# Design review: a minibinder for a bacterial DUF4214 domain-containing protein

The target is a bacterial DUF4214 domain-containing protein.

Target sequence: MDFIQGFKPMLTPKEMLHMGIFGGTYFAELIDYKMFPSNWFEDLDESYFLSKNYLTNVNHFKIRSGQTQKQWEEKGWIHEDDPRGWFEWYCKFFLGRRHEDDERQINRWLAFCGPNGRWKNSIYSKIYQKKSTINKSFNVSPRIQQSLLHWSYLVNKKDFEDWKFNKGINSKGH

Starting binder: MSDEERKRRIRARMARIMERMDPIVDRRDEQLLIEIEIFRAIGGSPEYAKLNKPFEKRYARVSKRYEKLHARYLRLEAKLH

Predicted structure:
């Protein structure tokens, strides 16, 4: 795997599937999961990747991510080679595919999950405000956390400490 | 006033600030969830930058209110020691 500066997805495609993403629907249509390594689906119930209905209880955070707005979906910026979007691209990239769309998809990840991402930083501010810890943060903005997971990002202690440092908070440690 | 009563009053003020912060945090989260759906569809495009600008401005305004309240909360918290 080639490293592109700053692109640091936290989870493999297998790890994401086993944690529970997209309500179990990701491979139900448009693409055949059998094009990917069979060991990704080993010991994984079909409700985690072949469900025709969005199953909220499959999702790691037990919640539907975001709200669907048809107007936004109709304006979608989808490359024809990855009709299911970023996770399909990521699966292929992880397996070694290199593609004209790689820079665009990596830059999208950086915009959403990178150091200045507003979504993860909002969660870190809430964890700090509530005097909580990463280990006890499951219920902190779970819809945003589920959305981040779909992009291979989980809140973590290192990024939380970096957030505190950038805010000038952690000079004394907790 | 006793030190315990002083601390009790400080904690009461902190709780009232937290009550004011909670709806601001909820509004911020709702805004971020709207932006996630737009980002999922067109994130990284020139159209996204243009379409999302009003949402960025609203987020900044709400976040400024949150940060002002949070700073007050932290100053009160420092007085508990």
């Amino acid at each position: 795997m080639d490293f592109i500066q700053g692109f640091k997805p936290m989870l493999t495609p297998k790890e994401m599937l086993h944690m529970g993403i997209f309500g179990g629907t990701y491979f139900a249509e448009l693409i055949d999961y059998k094009m990917f390594p069979s060991n990704w689906f080993e010991d994984l119930d079909e409700s985690y990747f072949l469900s025709k209905n969005y199953l909220t209880n499959v999702n790691h955070f037990k919640i539907r991510s975001g709200q669907t707005q048809k107007q936004w979906e109709e304006k979608g910026w989808i490359h024809e080679d990855d009709p299911r979007g970023w996770f399909e691209w990521y699966c292929k990239f992880f397996l070694g595919r290199r593609h004209e769309d790689d820079e665009r998809q990596i830059n999208r990840w950086l915009a959403f999950c990178g150091p200045n991402g507003r979504w993860k930083n909002s969660i870190y501010s809430k964890i700090y405000q509530k005097k909580s810890t990463i280990n006890k943060s499951f219920n902190v903005s779970p819809r945003i956390q589920q959305s981040l997971l779909h992009w291979s990002y989980l809140v973590n202690k290192k990024d939380f400490e970096d957030w505190k440092f950038n805010k000038g908070i952690n000079s004394k440690g907790h | 006033m006793s030190d315990e009563e002083r601390k009790r009053r400080i904690r009461a003020r902190m709780a009232r600030i937290m009550e004011r912060m909670d709806p601001i945090v909820d509004r911020r989260d709702e805004q971020l969830l709207i932006e996630i759906e737009i980002f999922r569809a067109i994130g990284g495009s020139p159209e996204y930058a243009k379409l999302n600008k009003p949402f960025e401005k609203r987020y900044a305004r709400v976040s400024k209110r949150y940060e002002k309240l949070h700073a007050r909360y932290l100053r009160l918290e420092a007085k508990l020691h």

All structures and outcomes here are computed predictions, and none has been checked by experiment.

## Helix 1 and the connecting loop

The first design makes the mutation M21Q in helix 1 of the binder, where methionine rests against the target's Q129. Predicted affinity is about the same as for the starting binder, which remains the template, meaning the best design so far. The glutamine only grazes Q129, suggesting that the original contact contributes little.

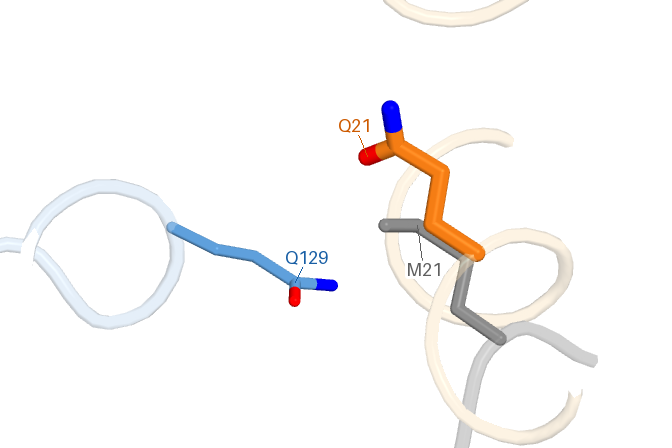
M21Q beside the target's Q129, with the old side chain in gray, the new one in orange and the target in blue. The close-ups each come from a single predicted structure, whose polar contacts are dashed; the text follows the consensus of the predictions, so the two can differ.

F39M replaces a helix 1 ring that lies against the target's R108, A111, F112 and W151, at a position whose backbone hydrogen-bonds to R108. Predicted affinity holds steady. Methionine keeps A111 and F112 and reaches the target's W119 while giving up R108 and W151, so a flexible hydrophobic side chain seems an adequate substitute. The template keeps F39.

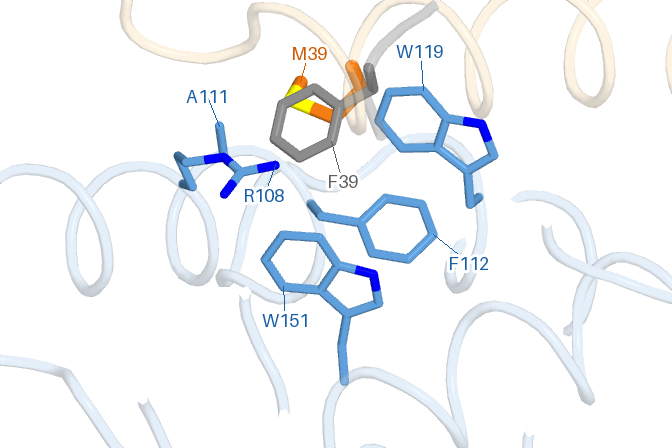
F39M among the target's R108, A111, F112, W119 and W151.

In the loop between the binder's helices, G44M adds a side chain where glycine just brushes the target's W77 and R108. Predicted affinity falls. Methionine meets the target's N107 and R108, but the losses include the backbone hydrogen bond from binder F39 to R108 and the salt bridge from binder E47 to target K75. The turn may depend on glycine's backbone freedom.

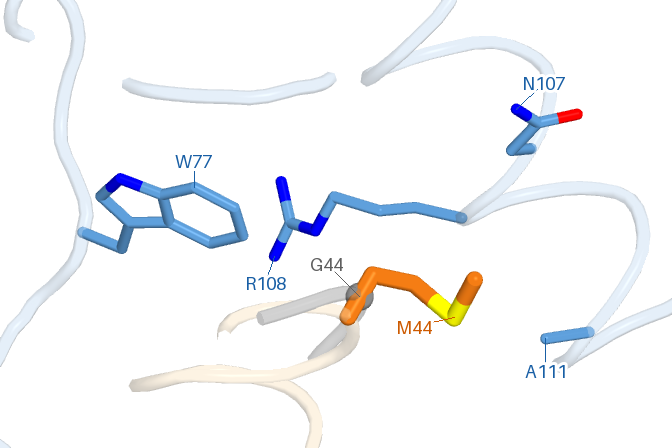
G44M with the target's W77, N107, R108 and A111.

L33Y enlarges a helix 1 leucine that touches the target's R143 and I144. There is no real change in predicted affinity. Tyrosine keeps R143, exchanges I144 for the target's S65 and hydrogen-bonds to the backbone of target G66. Gains and losses probably cancel, and the template retains leucine.

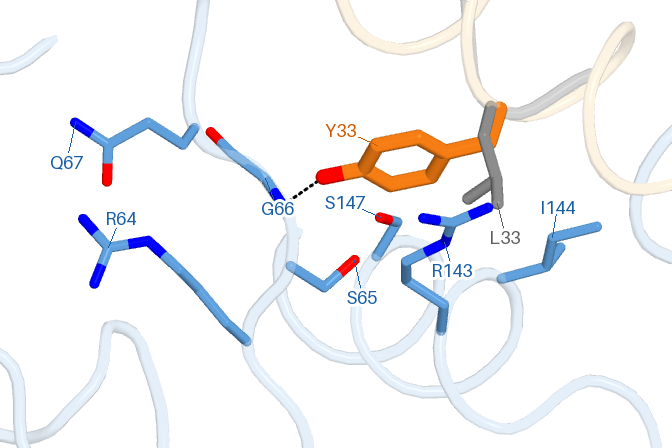
L33Y near the target's S65, G66, R143 and I144.

Binder E35, in helix 1, forms a salt bridge with the target's R118 and leans on W119, and E35A trims it to a methyl group. This design is inferior by the score. Alanine still touches W119, and binder E56 now pairs with R118, but that apparently does not make up for the lost bridge.

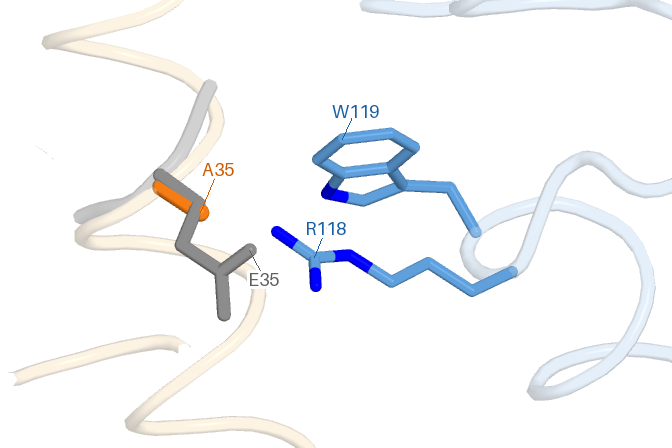
E35A beside the target's R118 and W119.

G43D changes the loop glycine whose backbone hydrogen-bonds to the target's R108. Predicted affinity decreases. Aspartate makes a salt bridge with R108 in place of that bond, and binder S45 loses contact with target W77. The charge pairing is favorable in principle, but a side chain here may strain the turn.

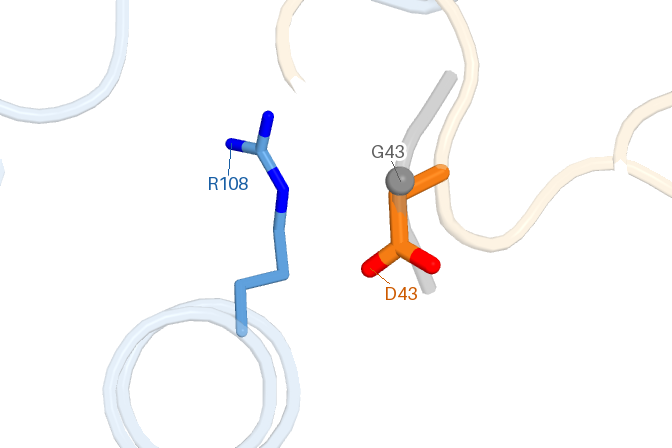
G43D next to the target's R108.

I38L moves the branch point of a helix 1 side chain that sits against the target's W72. Predicted affinity is essentially unchanged, and the mutation is not kept. Leucine also touches W72, so either medium-sized aliphatic residue appears to suit this ring.

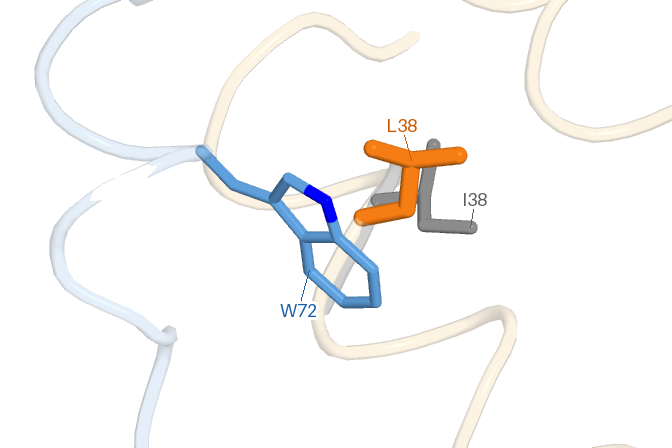
I38L with the target's W72.

## Around the target's K126 and K167

R28I puts a short hydrophobic side chain in helix 1 where arginine hydrogen-bonds to the target's S122 and S125. Predicted affinity falls sharply. The binder can no longer be placed reliably, so its new contacts are unknown. A plausible cause is that isoleucine lacks both the reach and the polar groups to engage the serines.

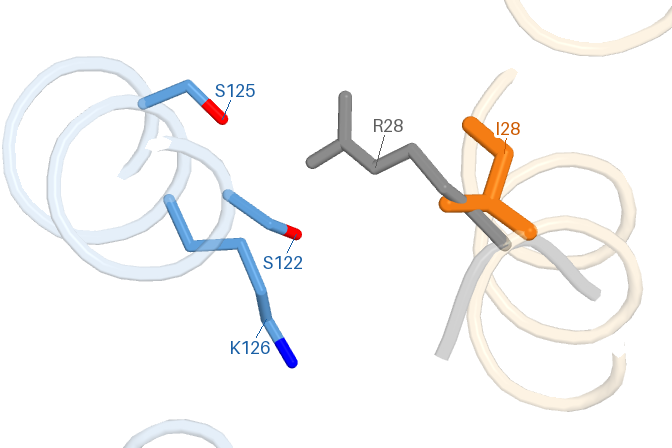
R28I laid onto the template's pose, with the target's S122, S125 and K126.

On helix 2, E67W replaces a glutamate that scarcely reaches the target's K167. Predicted affinity stays level and the template stands. Tryptophan lies against the target's W163 and K167, but this added contact seems to bring no net benefit.

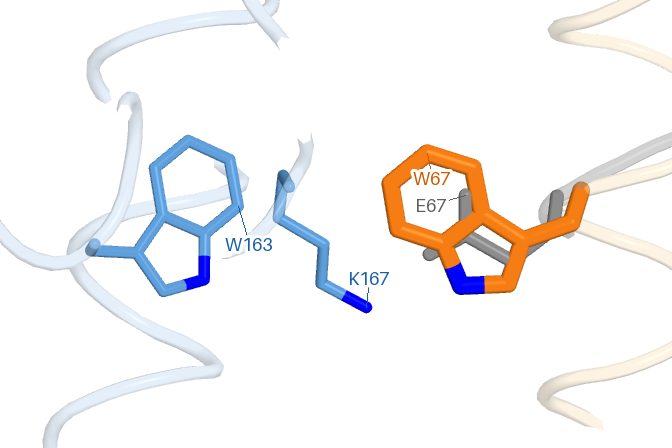
E67W near the target's W163 and K167.

V25W puts a large ring on helix 1 where valine touches the target's K126. Predicted affinity rises markedly, and this design becomes the template. Tryptophan keeps K126 and extends to the target's K130 and V140, while binder R28 gains a hydrogen bond to target Q129 and loses the one to S122. The likely benefit is that the broad indole covers the valine and the aliphatic stems of the lysines, a surface too wide for the original side chain.

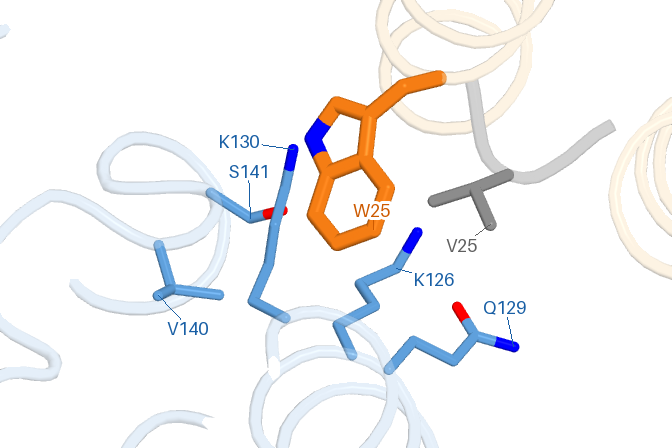
V25W among the target's K126, Q129, K130, V140 and S141.

## Helix 2 and the start of helix 1

With W25 now in place, F55W enlarges a helix 2 ring that contacts the target's W72. Predicted affinity is lower than the template's. The new tryptophan makes no lasting contact with the target, and binder P46 parts from target W77. The bigger ring may not fit where phenylalanine does.

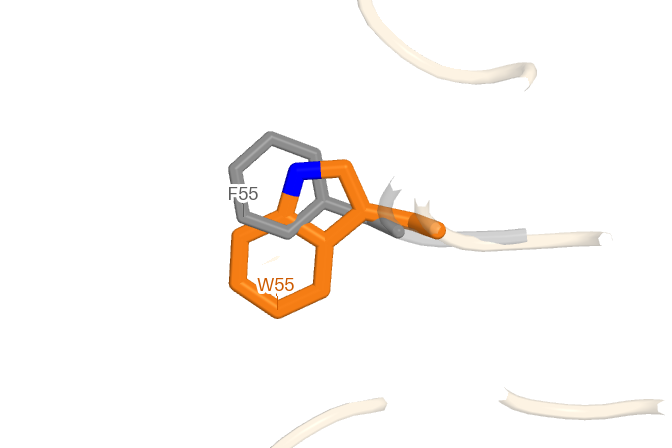
F55W with the template laid onto the new pose, and no target residue close enough to draw.

A12E adds a charge early in helix 1, where alanine has no consistent contact with the target. Predicted affinity hardly moves, and the template keeps alanine. Glutamate finds no stable partner on the target either, which probably explains the indifference.

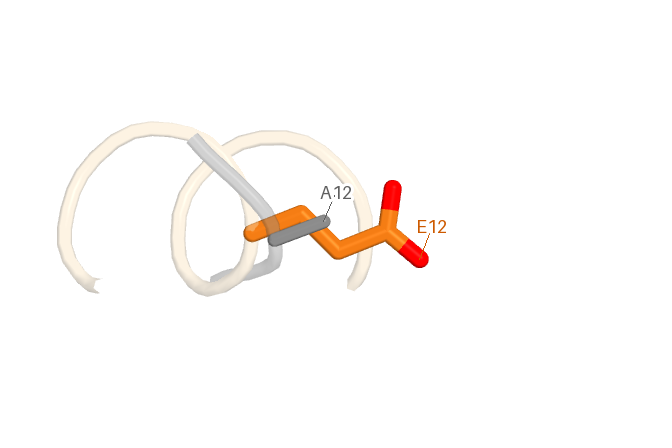
A12E, with no target residue close enough to draw.

Near the end of helix 2, E77W replaces a glutamate that forms a salt bridge with the target's K131. Predicted affinity decreases greatly. Tryptophan touches the target's H174 instead, and binder W25 loses target V140. The charge pair may help hold this end of the binder in position.

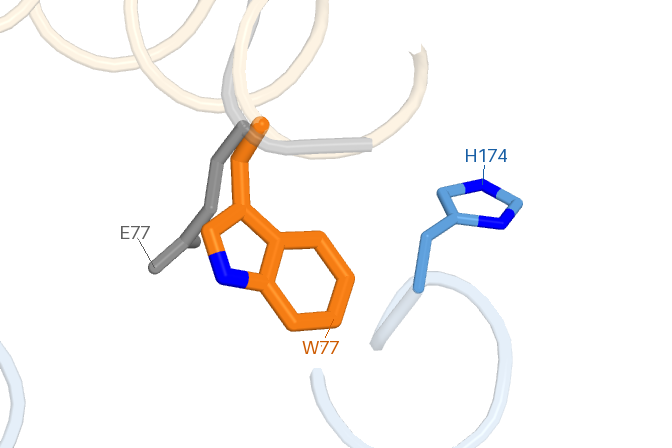
E77W and the target's H174, with the template laid onto the new pose.

## Across the interface, from the target's K75 to Q129

At the end of helix 1, I42L alters a residue lying against the target's K75 and G76. Predicted affinity is about equal to the template's, so I42 stays. Leucine makes the same contacts, suggesting that this site is not selective about branching.

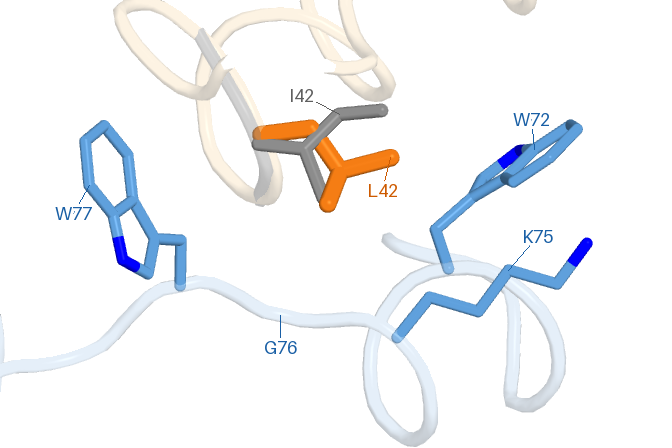
I42L with the target's W72, K75, G76 and W77.

I36L makes the same exchange earlier in helix 1, where isoleucine nestles among the target's F112, W119, I144 and S147. Predicted affinity is much lower. Leucine misses I144 while keeping the others, and binder W25 loses target V140. This largely hydrophobic pocket appears sensitive to shape, since the two side chains are the same size.

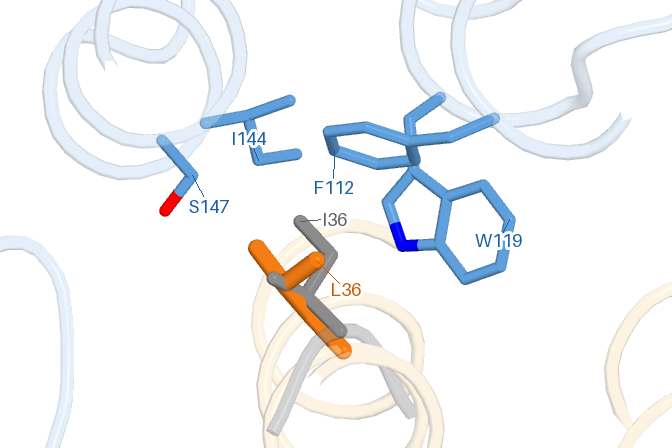
I36L among the target's F112, W119, I144 and S147.

D29N neutralizes a helix 1 aspartate that forms a salt bridge with the target's K126, hydrogen-bonds to its S141 and touches its I144. Predicted affinity falls steeply. No dependable model of the complex emerges, so new contacts cannot be assigned. Because asparagine is close to aspartate in size, the missing negative charge is the likeliest cause.

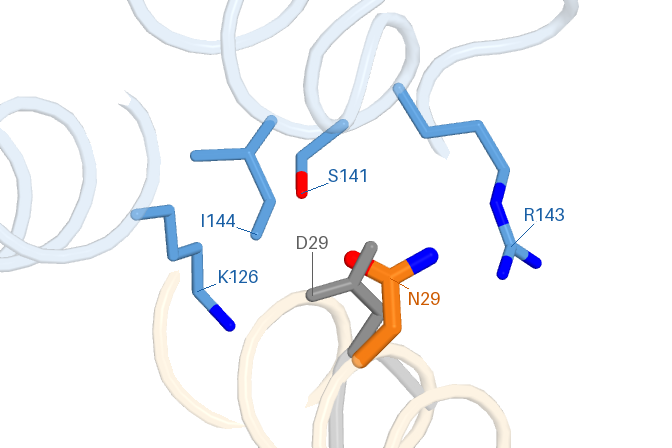
D29N laid onto the template's pose, with the target's K126, S141, R143 and I144.

I38W returns to the helix 1 isoleucine that rests on the target's W72. The design is far inferior by the score. The new ring makes only glancing contact with W72, and binder F39 loses target W119. Given that leucine is tolerated here in the starting binder, tryptophan is probably too bulky to settle in.

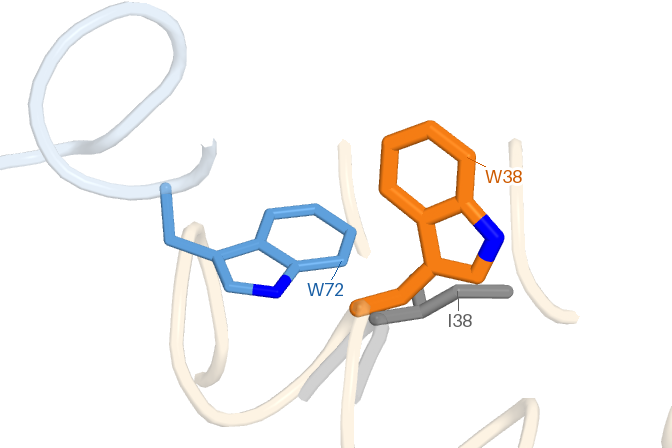
I38W beside the target's W72.

Y66L shortens a helix 2 side chain that lies against the target's Q129. Predicted affinity increases, and the mutation joins the template. Leucine itself hardly reaches Q129, but binder M21 regains contact with it, binder W25 hydrogen-bonds to it, and binder D22 forms a salt bridge with target K130. The gain may be indirect, with the smaller residue letting helix 1 sit more favorably, even though W25 no longer touches target V140.

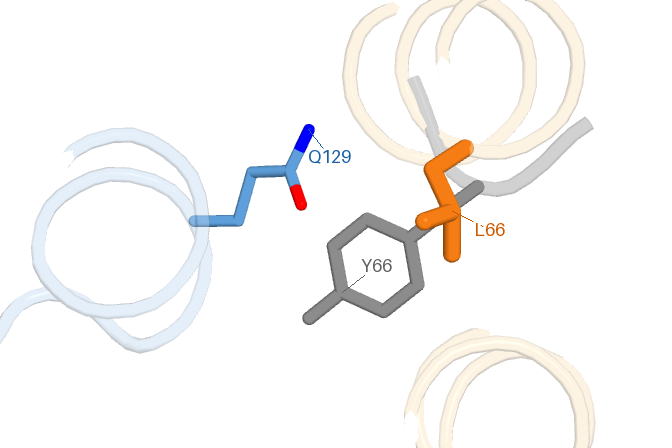
Y66L and the target's Q129, with the previous template laid onto the new pose.

## The whole interface

The best design overall is V25W/Y66L. Its predicted affinity is far higher than the starting binder's, and its interface is modelled with confidence.

Final sequence: MSDEERKRRIRARMARIMERMDPIWDRRDEQLLIEIEIFRAIGGSPEYAKLNKPFEKRYARVSKRLEKLHARYLRLEAKLH

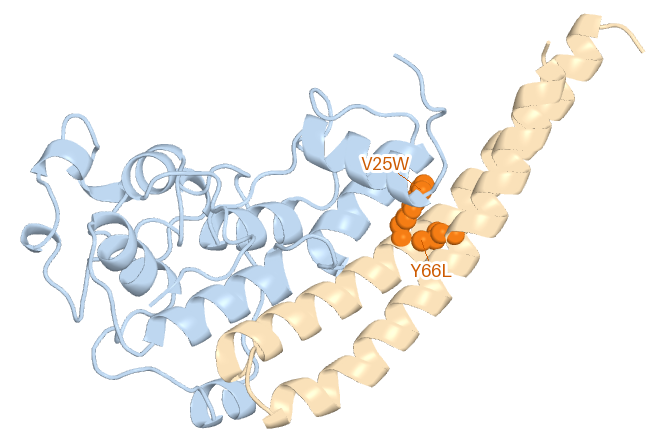
The final complex, with the target in pale blue, the binder in pale orange and the V25W/Y66L side chains as orange spheres.

The predictions favor an interface carried mainly by helix 1. At binder position 25 they prefer a large aromatic side chain spread over the target's K126, Q129 and K130, and alongside it leucine rather than tyrosine at 66. Isoleucine suits position 36, in the pocket formed by the target's F112, W119, I144 and S147, and a medium-sized aliphatic residue suits position 38, against target W72.

They also favor keeping the binder's polar anchors: R28 for the target's S122 and S125, D29 for K126 and S141, E35 for R118, and E77 for K131. Glycine is preferred at binder loop positions 43 and 44. Binder positions 12, 21, 33, 39, 42 and 67 accept the substitutions tried, without predicted gain.

The changes to avoid, by these predictions, are removing the charged anchors, adding side chains to the loop glycines, altering the branching at position 36, and placing tryptophan at 38 or 55.